# Nanobody mutations at the surface of molybdopterin converting factor subunit 1

The nanobody covers a mixed surface on molybdopterin converting factor subunit 1 from an Alphaproteobacteria bacterium: an aromatic patch bordered by lysines, an arginine and the C-terminal tail. Structures and outcomes here are computed, with each mutant judged by an interface score from a structure prediction model and never by an assay.

Target sequence: MKVKYFAWLRQKVGTSEEDVSPPSDVATVQDLVTWLSAQSARHADAFSEAKVFGAAIDKKVATFATPIAGASEVAFFPPFTGG

Starting nanobody: EVQLAESGGGLVEPGGSLRLSCAASGRVSRPALMGWGRQAPGKQRELVATIDDEEEYVYVDSVKGRFTISRDNAKNTVYLQMNSLKPEDTAVYYCNADQLDSRGRPVDSWGQGTQVTVSS

Backbone model:
């Protein structure tokens, strides 16, 4: 699957996109974040500094509990806050 | 500081179309993320669509296929083309721009909103 990073998440991670093959026990968006954070210090720092951020599966907004099975793409973007 | 000015709201019949625009001004560099939220009476403001400075985009499920977000980086302007409008799209639409400050921390800005009403 492809993982994409929007805006300043891209700058903090150091790439706009990457291809990943997470283990089968990575089932949800949250599991994917945890697994990506373990892959490098840059991933860990980017997700830690953002603290709360949005996620999308195949360009459609998703929650962190949403399953990722069958997704072509998961994207992470800065948090939406209501003003 | 970034200042946002929305335009393009109005009254439209179901099935109709509107195009929203939002220009960023002030002490601007190109905002890293621009987008649209909306707030219907009695509801919380919700994300509609967002687009980054490389034109990567996402939509909330309820508008995907009907709304198109785009941006003009030369004008620091974001657009929302709204087709096949439904009464449930009735809301105040707010423009949003996010960017990092000089310390690398996210700073978000919101416009004052433009009313979209979909009714007979």
């Amino acid at each position: 699957m492809k993982v994409k990073y929007f805006a300043w998440l891209r700058q903090k991670v150091g790439t706009s996109e990457e291809d990943v093959s997470p283990p089968s026990d990575v089932a949800t968006v949250q599991d994917l974040v945890t697994w990506l954070s373990a892959q490098s210090a840059r991933h860990a720092d980017a997700f830690s500094e953002a603290k709360v951020f949005g996620a999308a599966i195949d360009k459609k907004v998703a929650t962190f509990a949403t399953p990722i099975a069958g997704a072509s793409e998961v994207a992470f973007f800065p948090p939406f806050t209501g003003g | 500081e970034v200042q946002l000015a929305e335009s393009g709201g109005g009254l439209v019949e179901p099935g109709g179309s509107l195009r929203l625009s939002c220009a960023a001004s002030g002490r601007v560099s190109r905002p890293a993320l621009m987008g649209w939220g909306r707030q219907a009476p009695g509801k919380q403001r919700e994300l509609v669509a967002t687009i980054d400075d490389e034109e990567e985009y996402v939509y909330v499920d309820s508008v995907k296929g009907r709304f198109t977000i785009s941006r003009d980086n030369a004008k620091n302007t974001v657009y929302l083309q709204m087709n096949s409008l439904k009464p449930e799209d009735t809301a105040v639409y707010y423009c949003n721009a996010d960017q990092l400050d000089s310390r690398g921390r996210p700073v978000d800005s919101w416009g004052q909103g433009t009313q979209v009403t979909v009714s007979s």

Numbering is sequential along each chain rather than by an antibody scheme. All mutations are in the binder, and target residues are marked as such. The parent is the best design so far.

## Val58→Ala

This CDR2 mutant is superior by the score and becomes the parent. Valine packs against target Phe6, Ala56, Lys59 and Phe77, which alanine only grazes. Meanwhile, binder Leu33, Thr50 and Val60 gain contacts with target Phe6, Phe77 and Val61, respectively. The smaller side chain may let its neighbours settle closer.

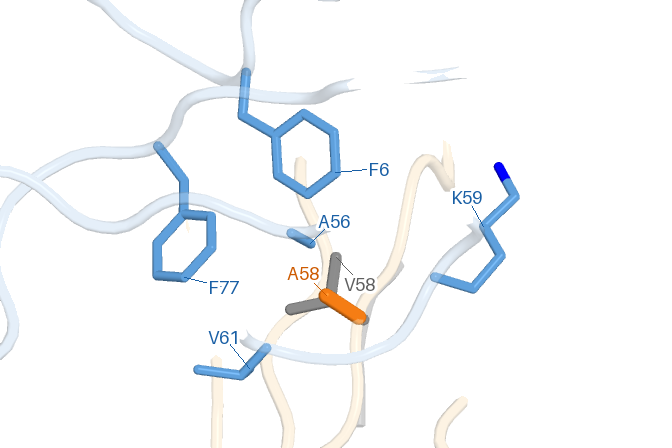
Val58→Ala near target Phe6, Lys59 and Phe77, with the old side chain gray, the new one orange and target residues blue. Here and below, any dashes link polar atoms that lie close in one sampled model; only those that persist from model to model count as bonds in the text.

## Thr50→Val + Tyr57→His

The score rates this CDR2 pair superior, and both mutations are kept. Val50 replaces a hydroxyl with a methyl and touches target Phe6 as well as Phe77, plausibly suiting these nonpolar rings. His57 largely gives up tyrosine's contact with target Lys59. In CDR1, Pro31 gains packing and a backbone hydrogen bond with target Trp8.

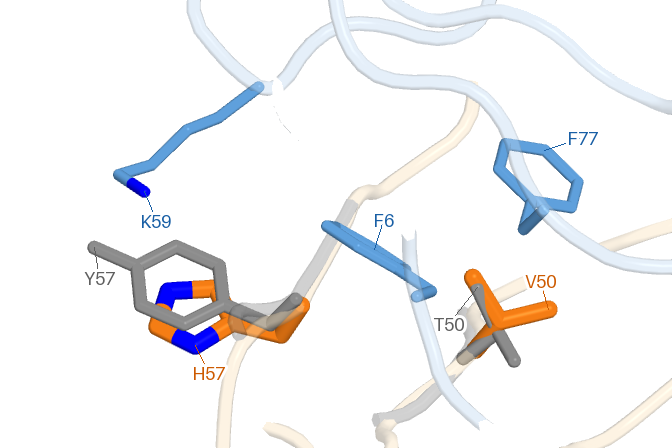
Thr50→Val + Tyr57→His beside target Phe6, Lys59 and Phe77.

## Val50→Thr + Glu55→Gly + His57→Tyr + Ala58→Val

The mutant is far inferior by the score and is discarded. It restores the starting CDR2 apart from Gly55, which, like the glutamate, makes no steady contact. Thr50 only brushes target Phe77, and Pro31 leaves target Ala7 and Trp8. Val58 regains its broad packing, so more contact at one position need not mean a better interface.

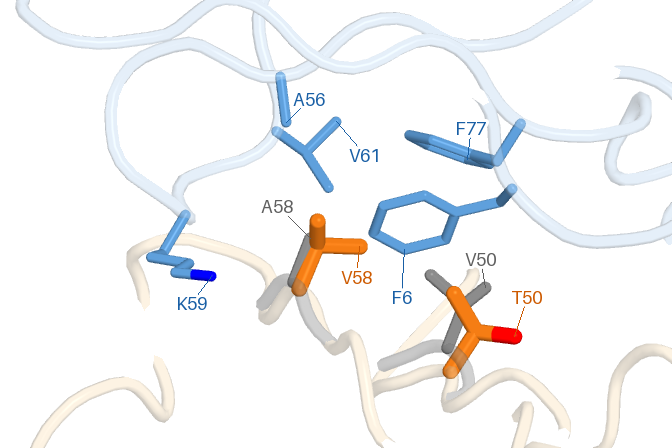
Ala58→Val and Val50→Thr near target Phe6, Ala56 and Phe77.

## His57→Tyr

Alone, this reversion leaves the score about level, and the parent stays. Tyrosine again rests on target Lys59, to no evident benefit. This points to Val50 as the likelier source of the earlier pair's gain.

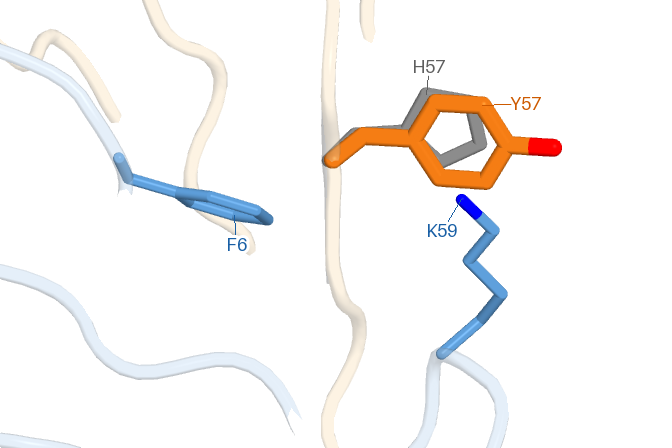
His57→Tyr beside target Phe6 and Lys59.

## Leu100→Ile + Pro106→Glu

These CDR3 mutations prove inferior by the score and are dropped. Both original residues pack on target Trp8. Glu106 keeps contact and adds a hydrogen bond, but Ile100 and Pro31 lose the ring. Nonpolar cover of this tryptophan may be worth more than the new bond.

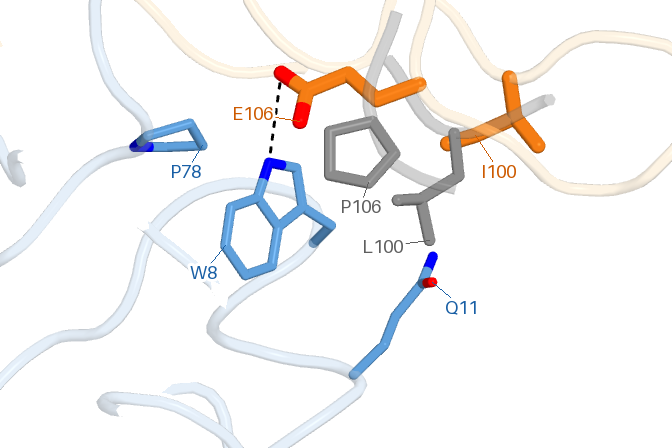
Leu100→Ile + Pro106→Glu near target Trp8, Gln11 and Pro78.

## Asp52→Tyr + Glu56→Tyr + His57→Arg + Asp108→Arg

By the score this mutant is far inferior, so the parent stands. In CDR2, Asp52 forms a salt bridge with target Arg10, and Glu56 with target Lys4 and Lys59. The tyrosines pack in their place but cannot pair charges, a likely cost. Arg57 hardly reaches the target, while Arg108 in CDR3 trades a hydrogen bond to target Thr81 for bonds to the target backbone at Pro78 and Pro79.

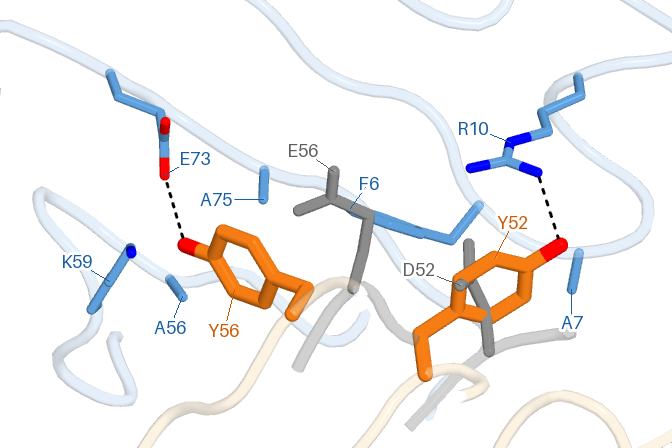
Asp52→Tyr and Glu56→Tyr near target Phe6, Arg10, Lys59 and Glu73.

## Arg30→Gln + His57→Tyr

The score is essentially unchanged, and neither mutation is kept. Position 30 in CDR1 has no steady contact with either side chain, and Tyr57 returns to target Lys59. Pro31 loses its backbone bond to target Trp8, suggesting that this bond is dispensable.

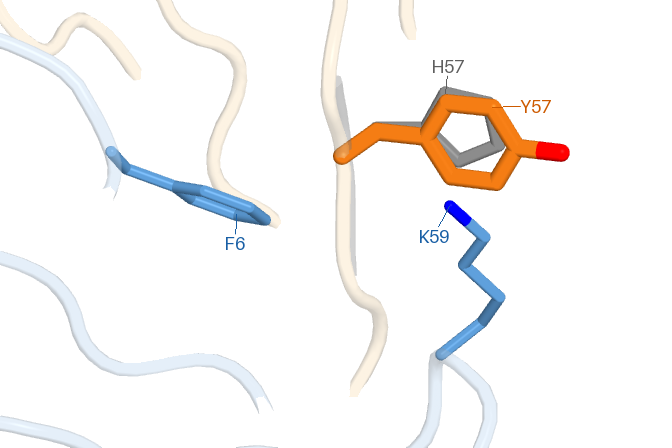
His57→Tyr with target Phe6 and Lys59.

## Arg30→Tyr + Leu33→Ser + Glu56→Trp + Leu100→Met

This combination scores as far inferior and is set aside. In CDR1, Tyr30 stays off the target, and small, polar Ser33 gives up most of leucine's packing on target Phe6, Ala7, Phe77 and Pro78. Trp56 reaches target Phe77 but forfeits the lysine salt bridges. Either loss could matter, whereas Met100 still touches target Trp8.

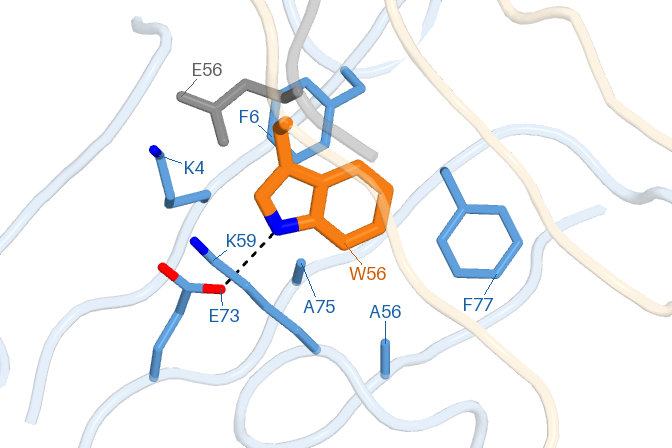
Glu56→Trp among target Lys4, Phe6, Lys59 and Phe77.

## Pro31→Trp + Glu56→Leu + Tyr59→Gln + Asp108→Leu

Far inferior by the score, this mutant is not retained. The model cannot place it reliably on the target, so its contacts offer no explanation. The mutations span all the CDRs, altering residues that in the parent meet target Trp8, Lys4, Lys59 and Thr81.

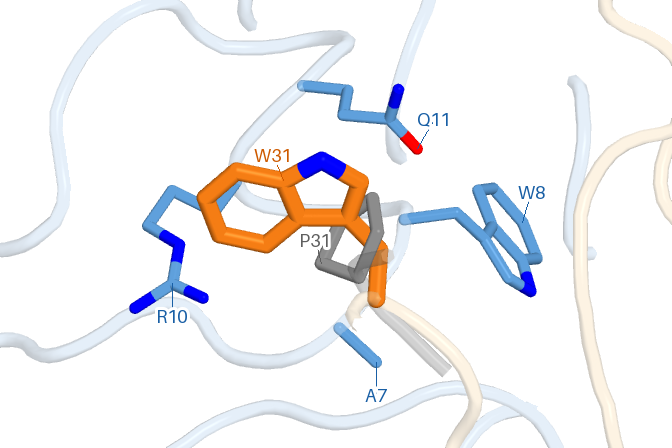
Pro31→Trp with target Ala7, Trp8, Arg10 and Gln11.

## Ala32→Ser + His57→Tyr + Asp98→Asn + Asp108→Thr

The mutant is superior by the score and takes over as parent. In CDR3, Asn98 keeps aspartate's hydrogen bond to target Trp8 and adds one to the backbone of target Pro79. An amide can donate to a carbonyl where a carboxylate cannot, which may explain the gain, although Asn98 is not tested alone. Ser32 in CDR1 only skims target Ala7, Tyr57 packs on target Lys59, and Thr108 loses the bond to target Thr81.

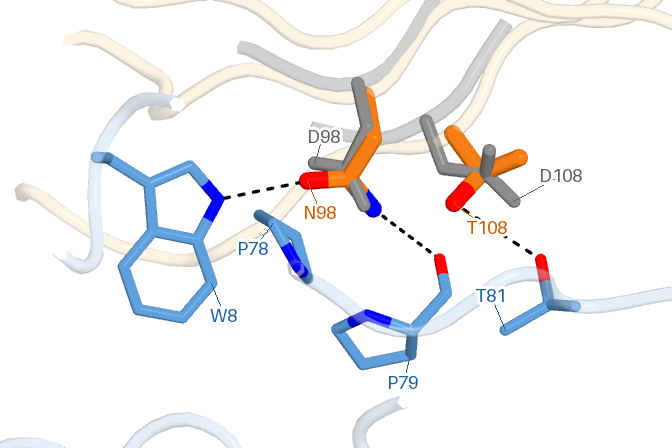
Asp98→Asn and Asp108→Thr near target Trp8, Pro78, Pro79 and Thr81.

## Glu55→Lys + Thr108→Asp

The score hardly moves, and the parent is retained. Lys55 makes no steady contact. Asp108 recovers the hydrogen bond to target Thr81, which therefore seems to contribute little.

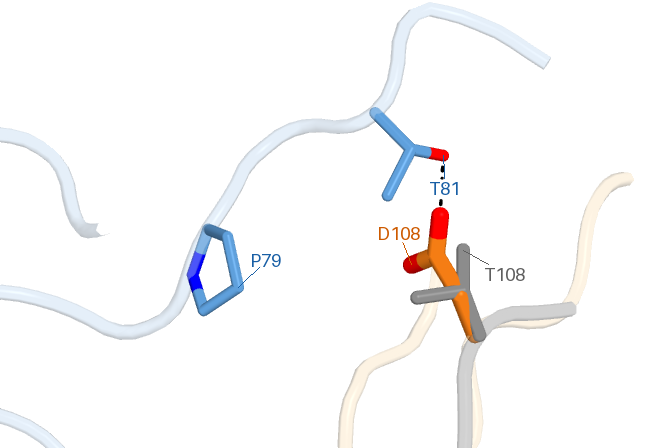
Thr108→Asp beside target Pro79 and Thr81.

## Tyr59→Asn + Asn98→Arg

This pair is inferior by the score and goes no further. Asn59 in CDR2 preserves the backbone hydrogen bonds to target Lys59 and Val61. Arg98 still bonds to target Pro79 but loses the bond to target Trp8 and the packing on target Pro78, perhaps because it is too long for the site.

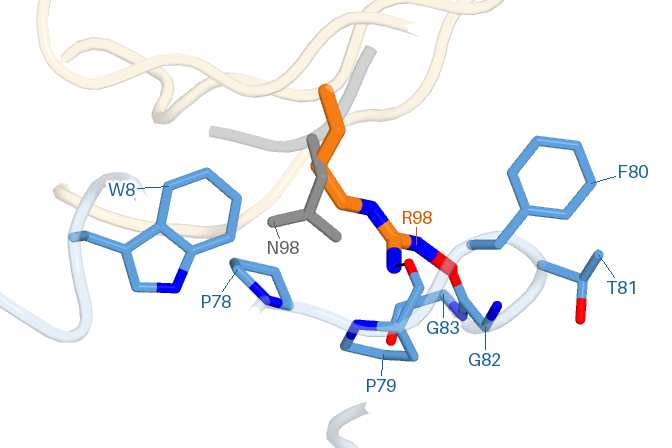
Asn98→Arg near target Trp8, Pro78, Pro79 and Phe80.

## Pro31→Ile + Tyr59→Trp + Asn98→Asp + Leu100→Val

The score marks this mutant as far inferior, leaving the parent in place. Ile31 loses proline's packing on target Ala7, Trp8 and Gln11, and Asp98 lacks the asparagine's hydrogen bonds. Val100 still meets target Trp8, and Trp59 keeps the backbone pairing. A looser hold around the target tryptophan is a plausible cause.

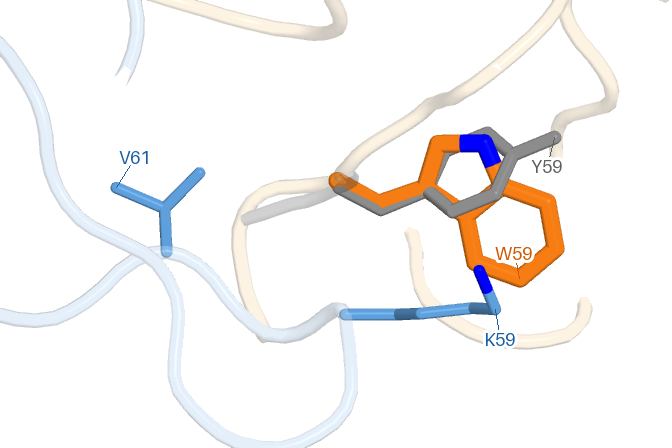
Tyr59→Trp alongside target Lys59 and Val61.

## Val50→Met + Glu56→Val

These CDR2 mutations are far inferior by the score and are not adopted. Met50 extends beyond target Phe77 to Phe6 and Phe80, while Val56 retains only target Phe6. The lost salt bridges may be responsible, though crowding by methionine cannot be excluded.

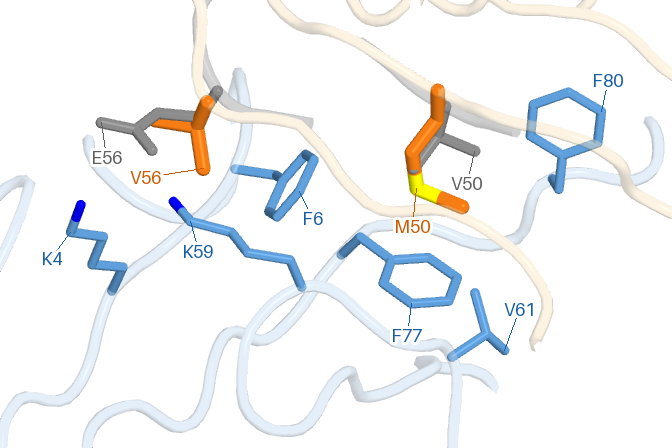
Val50→Met + Glu56→Val near target Lys4, Phe6, Phe77 and Phe80.

## Glu54→Tyr + Glu56→Trp + Asn98→Val + Thr108→Ser

The result is far inferior by the score, and the parent remains. Tyr54 in CDR2 abandons the salt bridge to target Arg10, and Trp56 exchanges the lysine bridges for packing and a hydrogen bond to target Glu73. Val98 keeps only target Pro78, Ser108 makes no steady contact, and Pro31 disengages. Added aromatic bulk apparently cannot offset these losses.

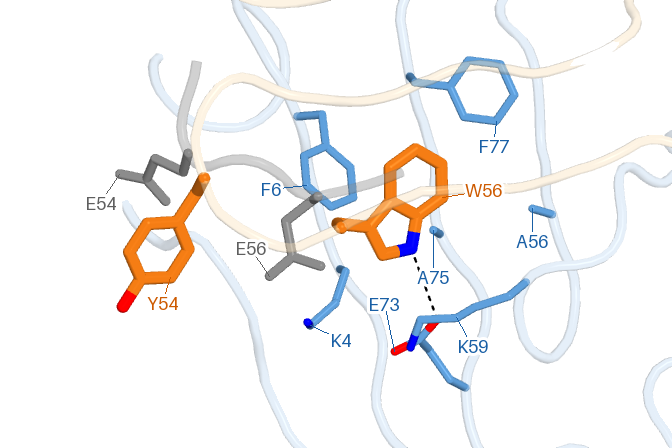
Glu54→Tyr and Glu56→Trp, with target Lys4, Phe6, Lys59 and Glu73.

## Glu55→Lys

This charge reversal is on a par with the parent by the score and is not carried forward. Neither side chain steadily touches the target, suggesting that CDR2 acidity matters mainly where it has a direct partner.

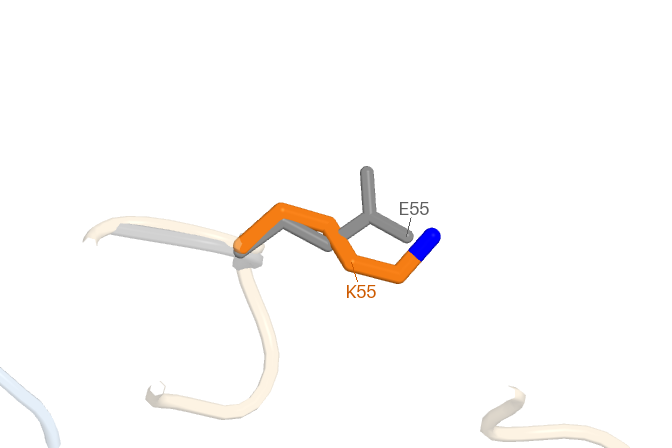
Glu55→Lys, with no target residue close enough to be drawn.

## Tyr57→Asp + Ala58→Trp

By the score the pair is far inferior, and it is rejected. Asp57 loses the packing on target Lys59. Trp58 contacts target Ala56, Lys59, Val61 and Phe77, but Tyr59 loses its backbone bond to target Lys59. The large ring may wedge the chains apart, consistent with alanine outscoring valine here.

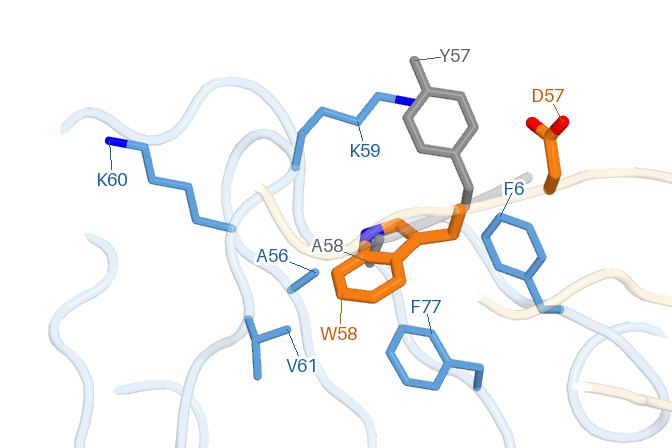
Tyr57→Asp + Ala58→Trp near target Ala56, Lys59, Val61 and Phe77.

## Final design and target preferences

The best design carries Ala32→Ser + Thr50→Val + Val58→Ala + Asp98→Asn + Asp108→Thr. It is far superior to the start by the score, and its interface is predicted with confidence.

Final nanobody: EVQLAESGGGLVEPGGSLRLSCAASGRVSRPSLMGWGRQAPGKQRELVAVIDDEEEYAYVDSVKGRFTISRDNAKNTVYLQMNSLKPEDTAVYYCNANQLDSRGRPVTSWGQGTQVTVSS

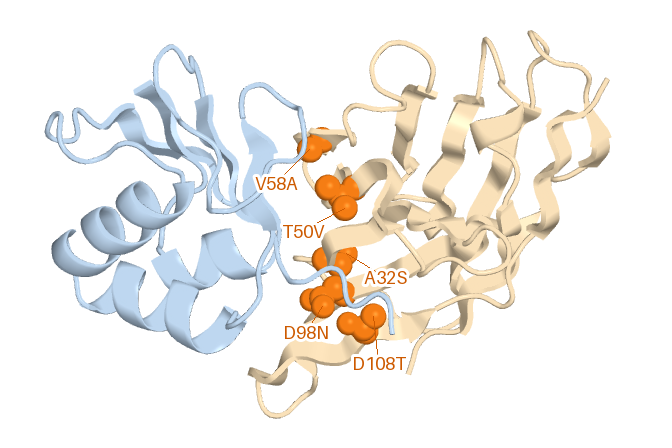
The final complex, with the target pale blue, the binder pale orange and side chains that differ from the start as orange spheres.

The predictions favor compact nonpolar side chains over the target's aromatic patch: Leu33 and Val50 against target Phe77, with a small alanine at binder position 58, the only improvement isolated in a single mutant. Around target Trp8 they favor Pro31, Leu100 and Pro106, with Asn98 bonding to both the tryptophan and the target Pro79 backbone. Framework Leu47 and Trp110 cover target Phe80, and Tyr59 pairs with the target backbone, though the framework is never varied.

At the basic rim, the predictions favor acids: Asp52, Asp53 and Glu54 for target Arg10, and Glu56 for target Lys4 and Lys59. Every mutant lacking Glu56 is far inferior, although each also carries other mutations. Binder positions 30, 55 and 108 appear more tolerant, and 57 accepts histidine or tyrosine. The changes to avoid, by these predictions, are adding bulk at 58, stripping nonpolar cover from target Trp8, and trading salt bridges for hydrophobic contact.